# Nanobody substitutions against a PadR family transcriptional regulator

The target was a PadR family transcriptional regulator from the Patescibacteria group, possibly a single domain of it: MEPFERFKRLNTEGNLWIYILSLGKEEEICDKDIRRLIFEKFSFLPNVFLVKRVLYRLKRNEYIKIGKYKGERAYKTTEKGLRELEEMKRFCHKLLQKV

The starting nanobody, numbered sequentially rather than by an antibody scheme: QVQLVESGGGLVQAGDSLRLSCAASGRTSSIIVMGWFRQAPGKERERVASIDSDTGDTDYADSVKGRFTISRDNAKRTLYLQMNTLKPEDTAVYYCAAFADDDYDYWGQGTQVTVSS

The two are predicted to dock like this:
């Protein structure tokens, strides 16, 4: 596998938490819409197994909060989740300055 | 804890159908999502199909779309994979997997599927 193809896999599916936190930072996201919204905004389609596992882990560690939006199960990114996303963005910015 | 036991593998010819079963036991109410994975010799394990335990939402690898169907019988706590129009490239060990609310992945021991031309 080409190095850049491996990089894309590790940093899309392999770091799915980034995209889930990003979707939920401004508004509530219905669970049923997550895979579609990731595809529309980030151009990859994560599988159901991965999405459910990552959602559970983010909720358990309080990076997202689960609730209801218009009667549907939904999540929103917490302040803890926003801080984690900002930390990742700062880290990546520093690395990209040096490559 | 969750235990998963696969069955239904075997030797078949190209074009045949085969149905795999995965019996789940233990704390099965803790299961969040289940799936079928496979590993051919010398290759990485790959996802074949997944099913959401709550909604029944499914997805498939591109290589099996239209040929394979994942389904579940909640009363029997059994996951199925119906494999139609089998090809030699479907030859692999097939694994049942579950992710549960104890934050662990659970795997079966696997069942061999061999498709001869």
């Amino acid at each position: 596998m080409e190095p850049f193809e491996r990089f894309k896999r590790l940093n899309t599916e392999g770091n799915l938490w980034i995209y889930i936190l990003s979707l939920g930072k401004e508004e509530e996201i219905c669970d049923k819409d997550i895979r579609r919204l990731i595809f529309e905004k980030f151009s990859f389609l994560p599988n159901v197994f991965l999405v459910k596992r990552v959602l559970y882990r983010l909720k358990r560690n309080e990076y997202i909060k689960i609730g209801k939006y218009k009667g549907e199960r939904a999540y929103k990114t917490t302040e803890k989740g926003l801080r984690e996303l900002e930390e990742m963005k700062r880290f990546c910015h520093k690395l990209l300055q040096k490559v | 804890q969750v235990q998963l036991v696969e069955s239904g593998g075997g030797l078949v010819q190209a074009g045949d159908s085969l149905r795999l079963s995965c019996a789940a036991s233990g704390r099965t109410s803790s299961i969040i999502v289940m799936g079928w994975f496979r590993q051919a010799p010398g290759k990485e394990r790959e996802r074949v199909a997944s099913i959401d335990s709550d909604t029944g939402d499914t997805d498939y690898a591109d290589s099996v779309k239209g040929r394979f169907t994942i389904s579940r019988d909640n009363a029997k706590r059994t996951l199925y994979l119906q494999m139609n129009t089998l090809k030699p490239e479907d030859t692999a060990v097939y694994y049942c997997a579950a992710f549960a609310d104890d934050d662990y992945d659970y795997w079966g021991q696997g069942t061999q599927v061999t498709v001869s031309s």

All structures and binding effects here were computed, and only experiments could confirm them.

## 1. S53->G, F99->L and D101->G

The starting nanobody, the first running best, received S53->G, F99->L and D101->G. S53, in CDR2, had no stable contact. In CDR3, F99 lay against the target's F49, R53, Y56 and R57, while D101 rested on Y56 and hydrogen-bonded to it through the backbone.

The design was predicted to bind far worse and could not be placed reliably on the target. Losing the aromatic ring or loosening the loops with glycine may have been responsible.

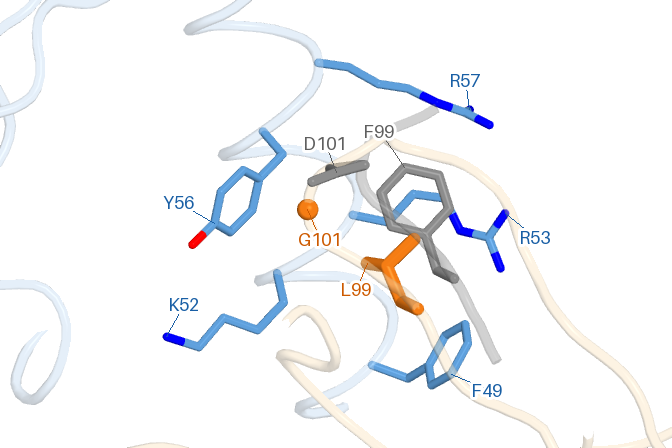
F99->L and D101->G near target F49, K52, R53, Y56 and R57, with old side chains gray, new ones orange and target residues blue. Each close-up shows one of several predicted models, with close polar atoms joined by dashes; a bond that most other predictions lack is treated as absent in the text.

## 2. D54->E, T55->D and F99->G

Two CDR2 substitutions, D54->E and T55->D, accompanied F99->G. D54 only grazed the target's K52, T55 had no lasting partner, and F99 spanned the target's helix from F49 to R57.

The predicted effect was strongly negative, and no dependable complex emerged. Removing the whole side chain at 99 seemed the likeliest cause, although it was not tested alone.

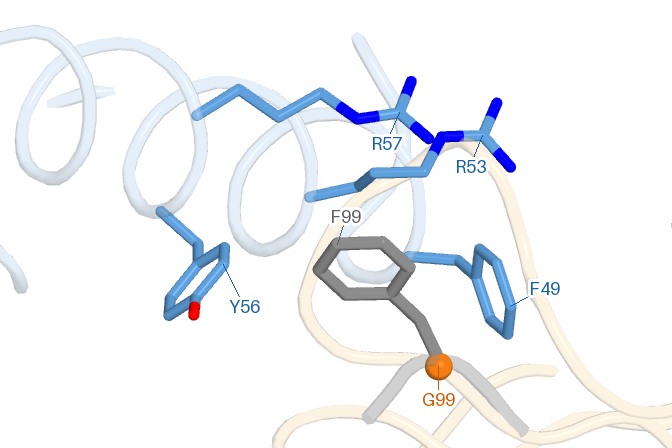
F99->G with target F49, R53, Y56 and R57, the variant overlaid on the earlier design's pose.

## 3. D59->F

D59->F replaced a CDR2 aspartate that sat against the target's N47 and V48 and hydrogen-bonded to the backbone of V48.

This was a much poorer predicted binder, with an uncertain binding mode. A carboxylate can accept a hydrogen bond from an exposed backbone amide. Phenylalanine cannot replace that bond, and it probably added unwelcome bulk too.

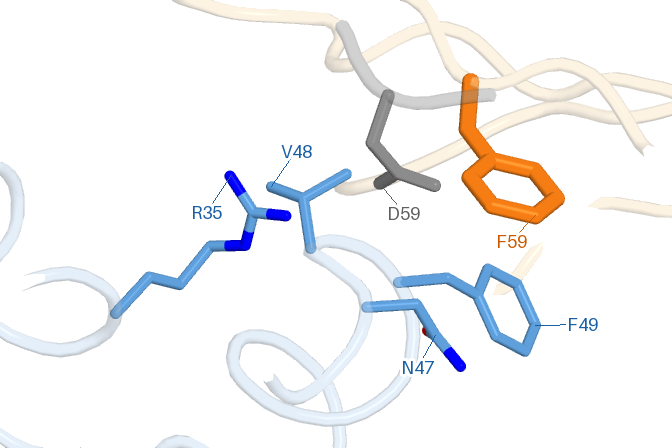
D59->F beside target R35, N47, V48 and F49.

## 4. D54->E

On its own, D54->E lengthened the CDR2 acid that just brushed the target's K52.

Predicted binding was essentially unchanged, and the starting nanobody remained the running best. E54 did form a salt bridge with the target's R73. An exposed ion pair may gain little once both partners have given up water and mobility.

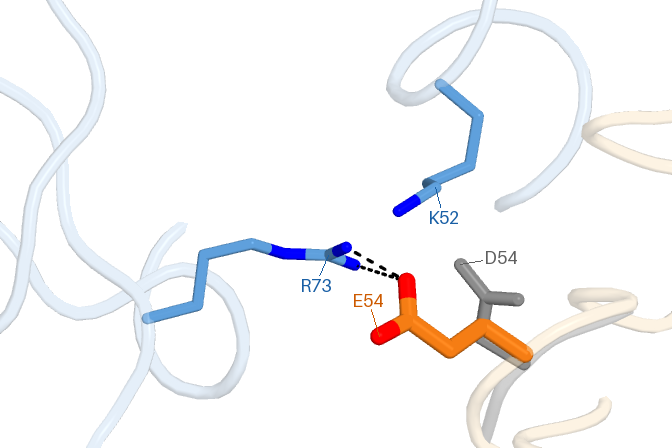
D54->E with target K52 and R73.

## 5. F99->V

F99->V put a short, branched side chain in place of the CDR3 ring that touched the target's F49, R53, Y56 and R57.

The design was predicted to bind worse. V99 kept F49 and R53 but no longer reached Y56 or R57, and the binder's D101 lost its backbone hydrogen bond to Y56. A new salt bridge from binder D59 to target R35 evidently did not compensate. Hydrophobicity alone seemed insufficient at 99.

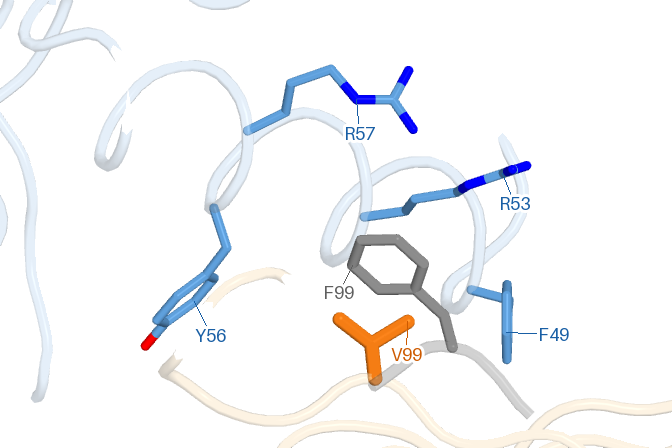
F99->V against target F49, R53, Y56 and R57.

## 6. D54->E, T55->S and D57->E

CDR2 received D54->E, T55->S and D57->E. D54 was at the fringe of the target's K52, T55 made no stable contact, and D57 leaned on the target's V48.

The predicted effect was positive, and this became the running best. E54 paired with target R73, while E57 kept V48 and added a salt bridge to target R35. S55 stayed clear, and the binder's D103 gained contact with target Y56. Since D54->E alone had been neutral, the longer reach of E57 was a plausible explanation, though it was never isolated.

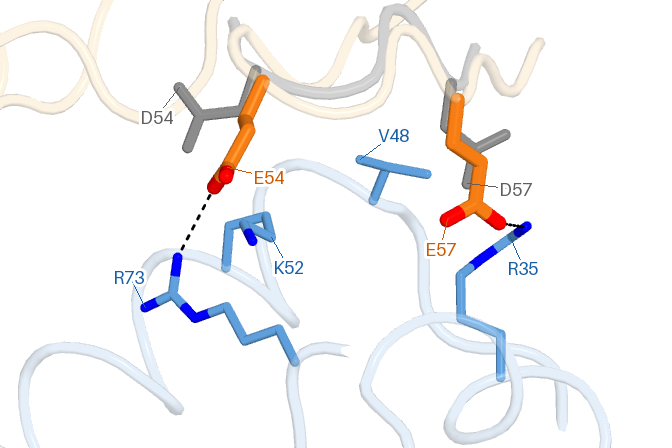
D57->E and D54->E with target R35, V48, K52 and R73.

## 7. G35->N, E54->T and D101->N

The new running best was given G35->N, E54->T and D101->N. G35, in CDR1, lay at the edge of the target's F49, E54 paired with target R73, and D101 touched and hydrogen-bonded to target Y56.

Predicted binding was much worse, with no trustworthy placement. A side chain at 35 could have crowded F49, but the design also shed two acids facing a basic surface.

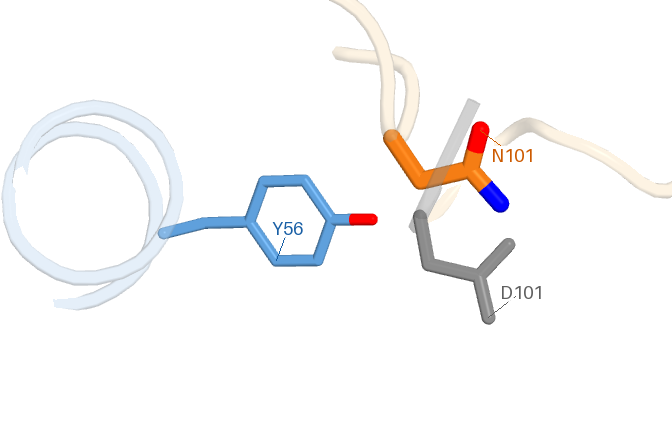
D101->N next to target Y56.

## 8. G35->N, T58->S and D105->E

Here G35->N came with T58->S in CDR2 and D105->E in CDR3. G35 lightly touched the target's F49, T58 skimmed its R35 and V48, and D105 lay against its R53 in a salt bridge.

The result was a far poorer predicted binder without a well-defined complex. The other two changes were chemically conservative, so suspicion fell again on G35->N, although a longer acid at 105 might also have fitted badly.

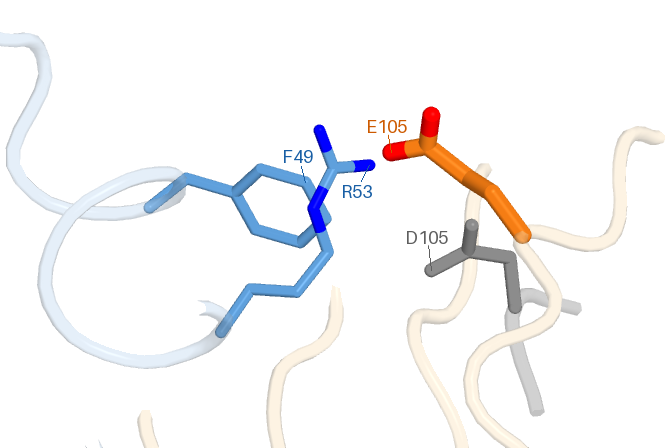
D105->E near target F49 and R53.

## 9. D101->W

D101->W introduced a large aromatic residue where the CDR3 aspartate had rested on the target's Y56 and made a backbone hydrogen bond to it.

The predicted effect was strongly negative, and the binder's position became uncertain. Tryptophan beside tyrosine can stack well, but here the indole may have disturbed the loop shape supporting the hydrogen bond. The lost negative charge could also have mattered.

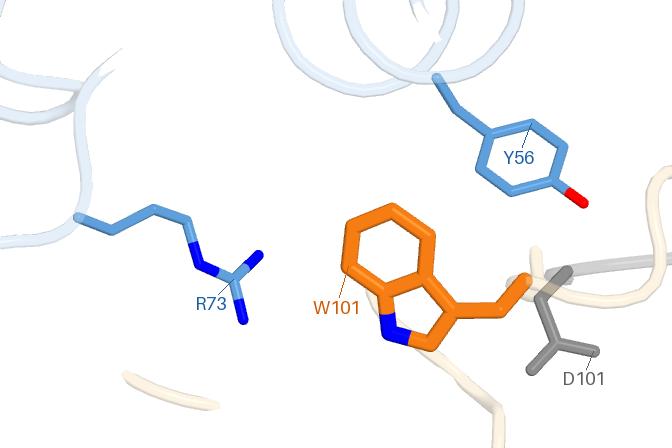
D101->W with target Y56 and R73.

## 10. D52->Q, D59->W and A97->F

This design combined D52->Q, D59->W and A97->F. In CDR2, D52 formed a salt bridge with the target's K52, and D59 bonded to the backbone of target V48. A97, in CDR3, touched target F49.

It was predicted to bind much worse and gave no reliable pose. An aromatic residue at 59 had already been damaging alone. Neutralizing D52 and enlarging a residue already touching F49 may have compounded that.

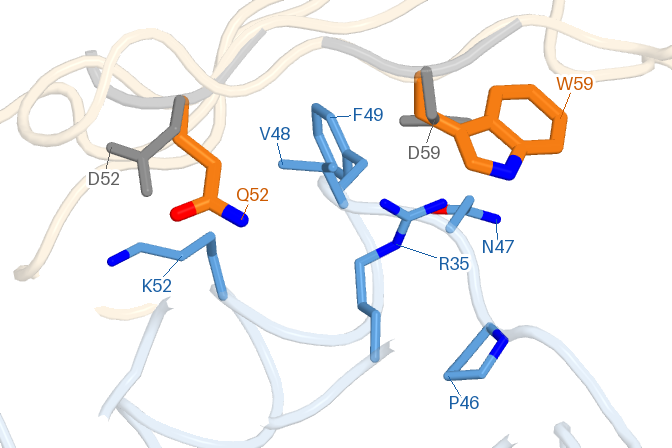
D59->W and D52->Q, superposed on the earlier design's pose, with target R35, P46, N47, V48, F49 and K52.

## 11. G35->L, D52->I and D103->W

G35->L, D52->I and D103->W each added hydrophobic bulk. G35 bordered the target's F49 and D52 paired with its K52. D103, in CDR3, touched target Y56, R57 and R60, with salt bridges to both arginines and a backbone hydrogen bond to R57.

The design was a much poorer predicted binder and lacked a credible binding mode. Basic target residues had lost their acidic partners and F49 may have been crowded, but these effects could not be separated.

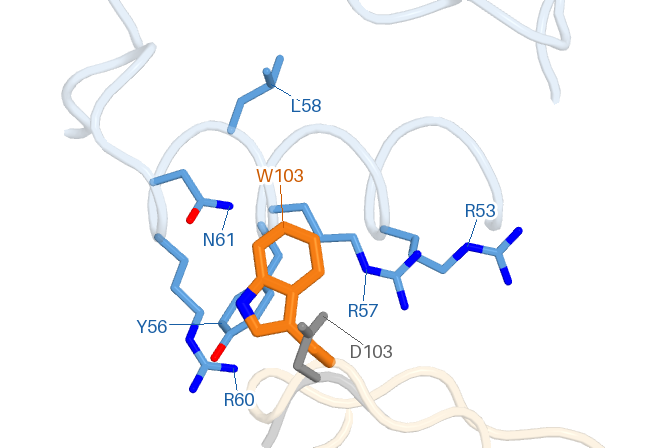
D103->W laid over the earlier design's pose, with target R53, Y56, R57, L58, R60 and N61.

## 12. Y104->H

Y104->H changed a CDR3 residue that had no persistent contact with the target.

The design was predicted to bind better and became the running best. H104 made no stable contact either, so the contacts did not explain the gain. An indirect effect on the loop, between the interacting D103 and D105, was possible.

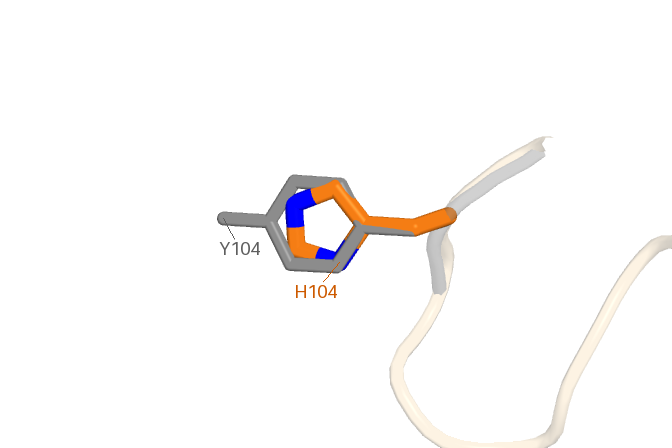
Y104->H, with no target residue close enough to be drawn.

## 13. F99->M

F99->M exchanged the ring lying across the target's F49, R53, Y56 and R57 for a flexible hydrophobic chain.

The predicted effect was large and negative. M99 touched target F49, K52 and R53 but, like valine, missed Y56 and R57. The binder's V33 and S50 lost target V48, and its A97 lost F49. Binder E54 gained a salt bridge to K52 and closer contact with R73, but approached the target's like-charged D31. Without the flat ring, the whole interface seemed to have shifted.

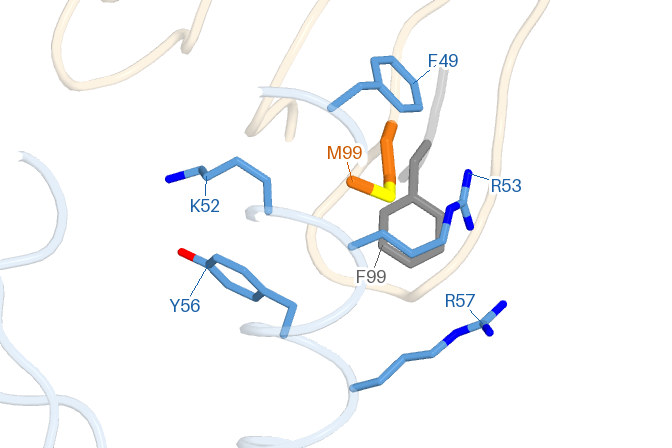
F99->M among target F49, K52, R53, Y56 and R57.

## 14. S50->L

S50->L enlarged a small CDR2 residue in contact with the target's V48 and F49.

Binding was predicted to be far worse, and no convincing complex was found. Although leucine suited those hydrophobic neighbors chemically, serine already touched both, so there was probably no room for it.

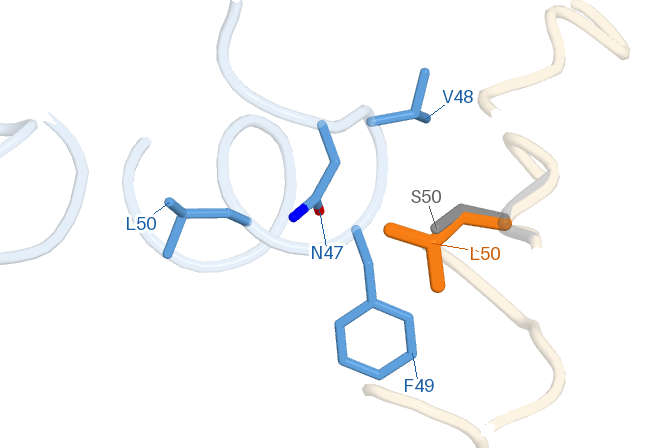
S50->L mapped onto the earlier design's pose, with target N47, V48, F49 and L50.

## 15. V33->I, G35->T and D102->Y

V33->I and G35->T in CDR1 were joined by D102->Y in CDR3. V33 contacted the target's V48, F49 and K52, G35 grazed F49, and D102 made slight contact with target Y56.

This was a far poorer predicted binder, with its orientation unresolved. Both CDR1 changes added volume around F49, which suggested overpacking, though D102->Y could not be excluded.

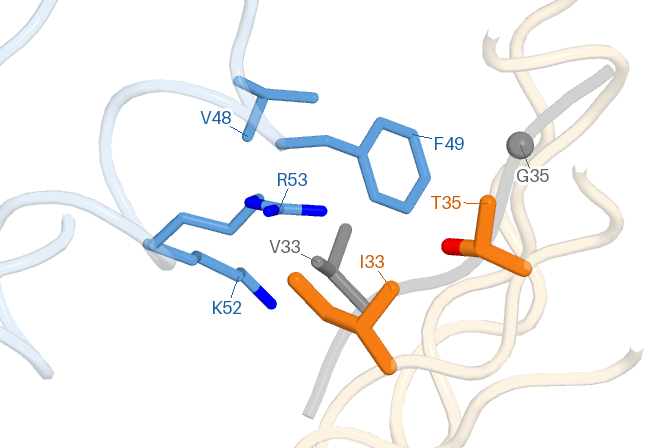
V33->I and G35->T beside target V48, F49, K52 and R53.

## 16. E54->D, F99->Y and A100->S

The substitutions were E54->D, F99->Y and A100->S. E54 paired with the target's R73, F99 covered its F49, R53, Y56 and R57, and the neighboring A100 had no steady partner.

The design was predicted to bind worse. Yet D54 kept the salt bridge, Y99 kept the ring's contacts, and S100 remained free. Binder D101 gained a backbone hydrogen bond to target R60, while binder D103 lost touch with Y56. These small changes gave no clear explanation, though partly burying the tyrosine hydroxyl may have carried a cost.

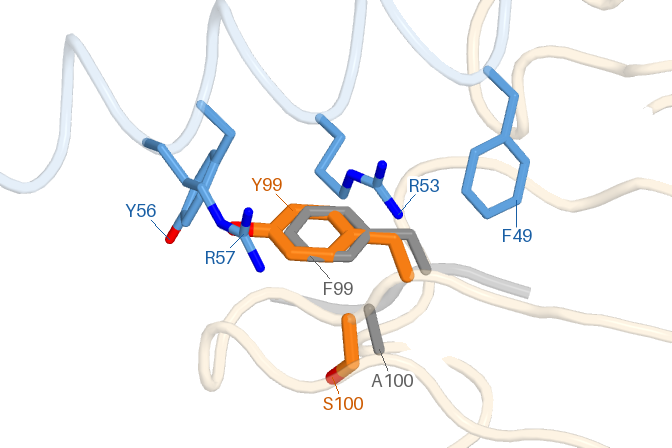
F99->Y and A100->S with target F49, R53, Y56 and R57.

## 17. G35->I, D59->W and F99->N

G35->I, D59->W and F99->N altered all three CDRs. G35 bordered the target's F49, D59 touched N47 and bonded to the V48 backbone, and F99 stretched from F49 to R57.

The predicted effect was strongly negative, leaving no reliable placement. Positions 59 and 99 had each proved sensitive alone, so losing either the hydrogen bond or the ring might have been enough.

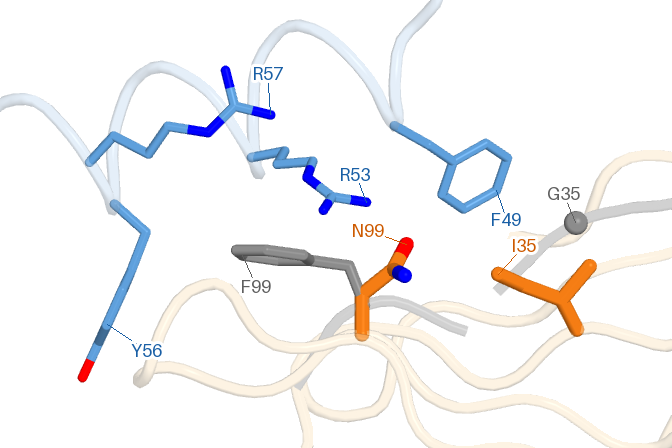
F99->N and G35->I near target F49, R53, Y56 and R57.

## 18. D52->W, T58->I and F99->L

D52->W and T58->I were paired with F99->L. D52 held a salt bridge to the target's K52, T58 brushed its R35 and V48, and F99 lay along its helix.

The design was predicted to bind much worse, and its pose was uncertain. Leucine probably shared the shortcomings of valine and methionine at 99, while tryptophan removed the countercharge for K52.

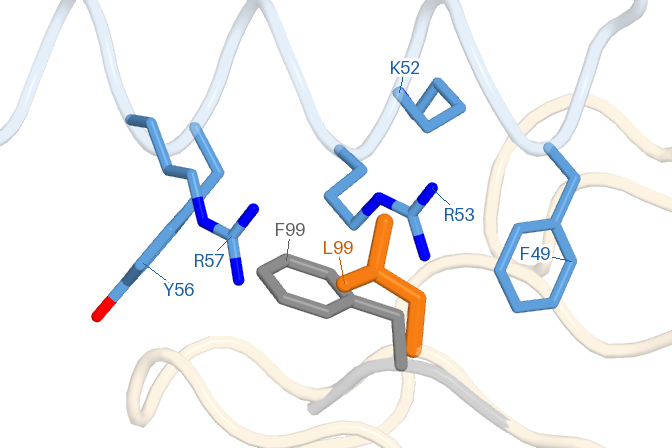
F99->L placed on the earlier design's pose, with target F49, K52, R53, Y56 and R57.

## 19. I32->L, S55->D and D103->N

The running best, still design 12, received I32->L, S55->D and D103->N. I32, in CDR1, touched the target's K52 and Y56, and S55 had no stable contact. D103 lay against target Y56 and R60 and formed salt bridges with R57 and R60.

This was a better predicted binder and became the running best. L32 kept the same partners and D55 found none. N103 still touched Y56 and R60, with a hydrogen bond to R57 replacing the salt bridges, and binder E54 now also paired with target K52. No substitution could be credited individually, but a charge at 103 was evidently dispensable in this combination.

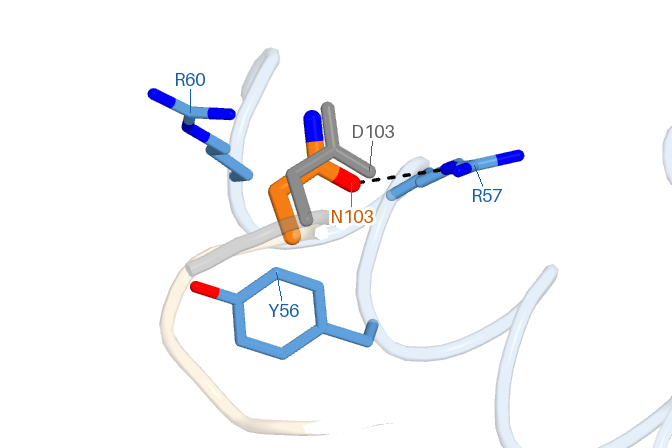
D103->N with target Y56, R57 and R60.

## What the predictions favored

Design 19 was the best overall, with a confidently modelled interface and far better predicted binding than the start. It carried I32->L, D54->E, T55->D (by way of serine), D57->E, D103->N and Y104->H.

Its sequence: QVQLVESGGGLVQAGDSLRLSCAASGRTSSILVMGWFRQAPGKERERVASIDSEDGETDYADSVKGRFTISRDNAKRTLYLQMNTLKPEDTAVYYCAAFADDNHDYWGQGTQVTVSS

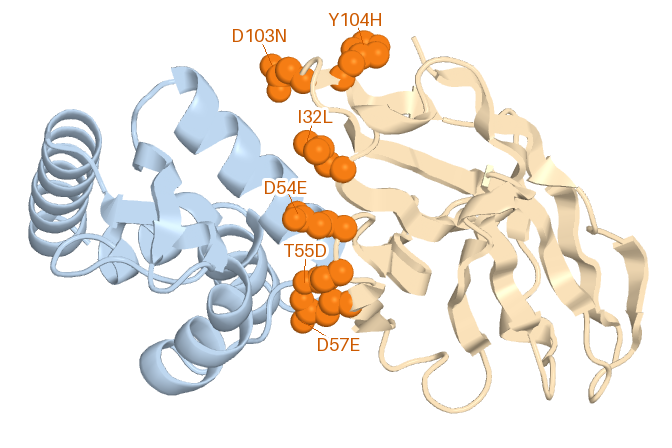
The final complex, with the target pale blue, the binder pale orange and side chains that differ from the start as orange spheres.

The predictions favored a close hydrophobic fit around the target's F49, supplied by the binder's V33, F37, S50, A97 and F99. Phenylalanine was preferred at 99, where it also reached target R53, Y56 and R57, and every design that replaced it was a poorer predicted binder. Small residues were favored at 50 and apparently at 35, although G35 was only changed alongside other positions.

Around that core, the predictions favored acids facing the target's basic residues: binder D52 with K52, E54 with K52 and R73, E57 with R35, and D105 with R53. Binder D59 suited the exposed backbone of target V48. Target Y56 was met by the aliphatic L32 and by D101 with its backbone hydrogen bond, while a neutral, polar N103 served beside R57 and R60.

The changes to avoid, on these predictions, were losing the ring at 99, adding bulk around the target's F49, and putting large hydrophobic residues in place of interface aspartates, most clearly at 59 and 101.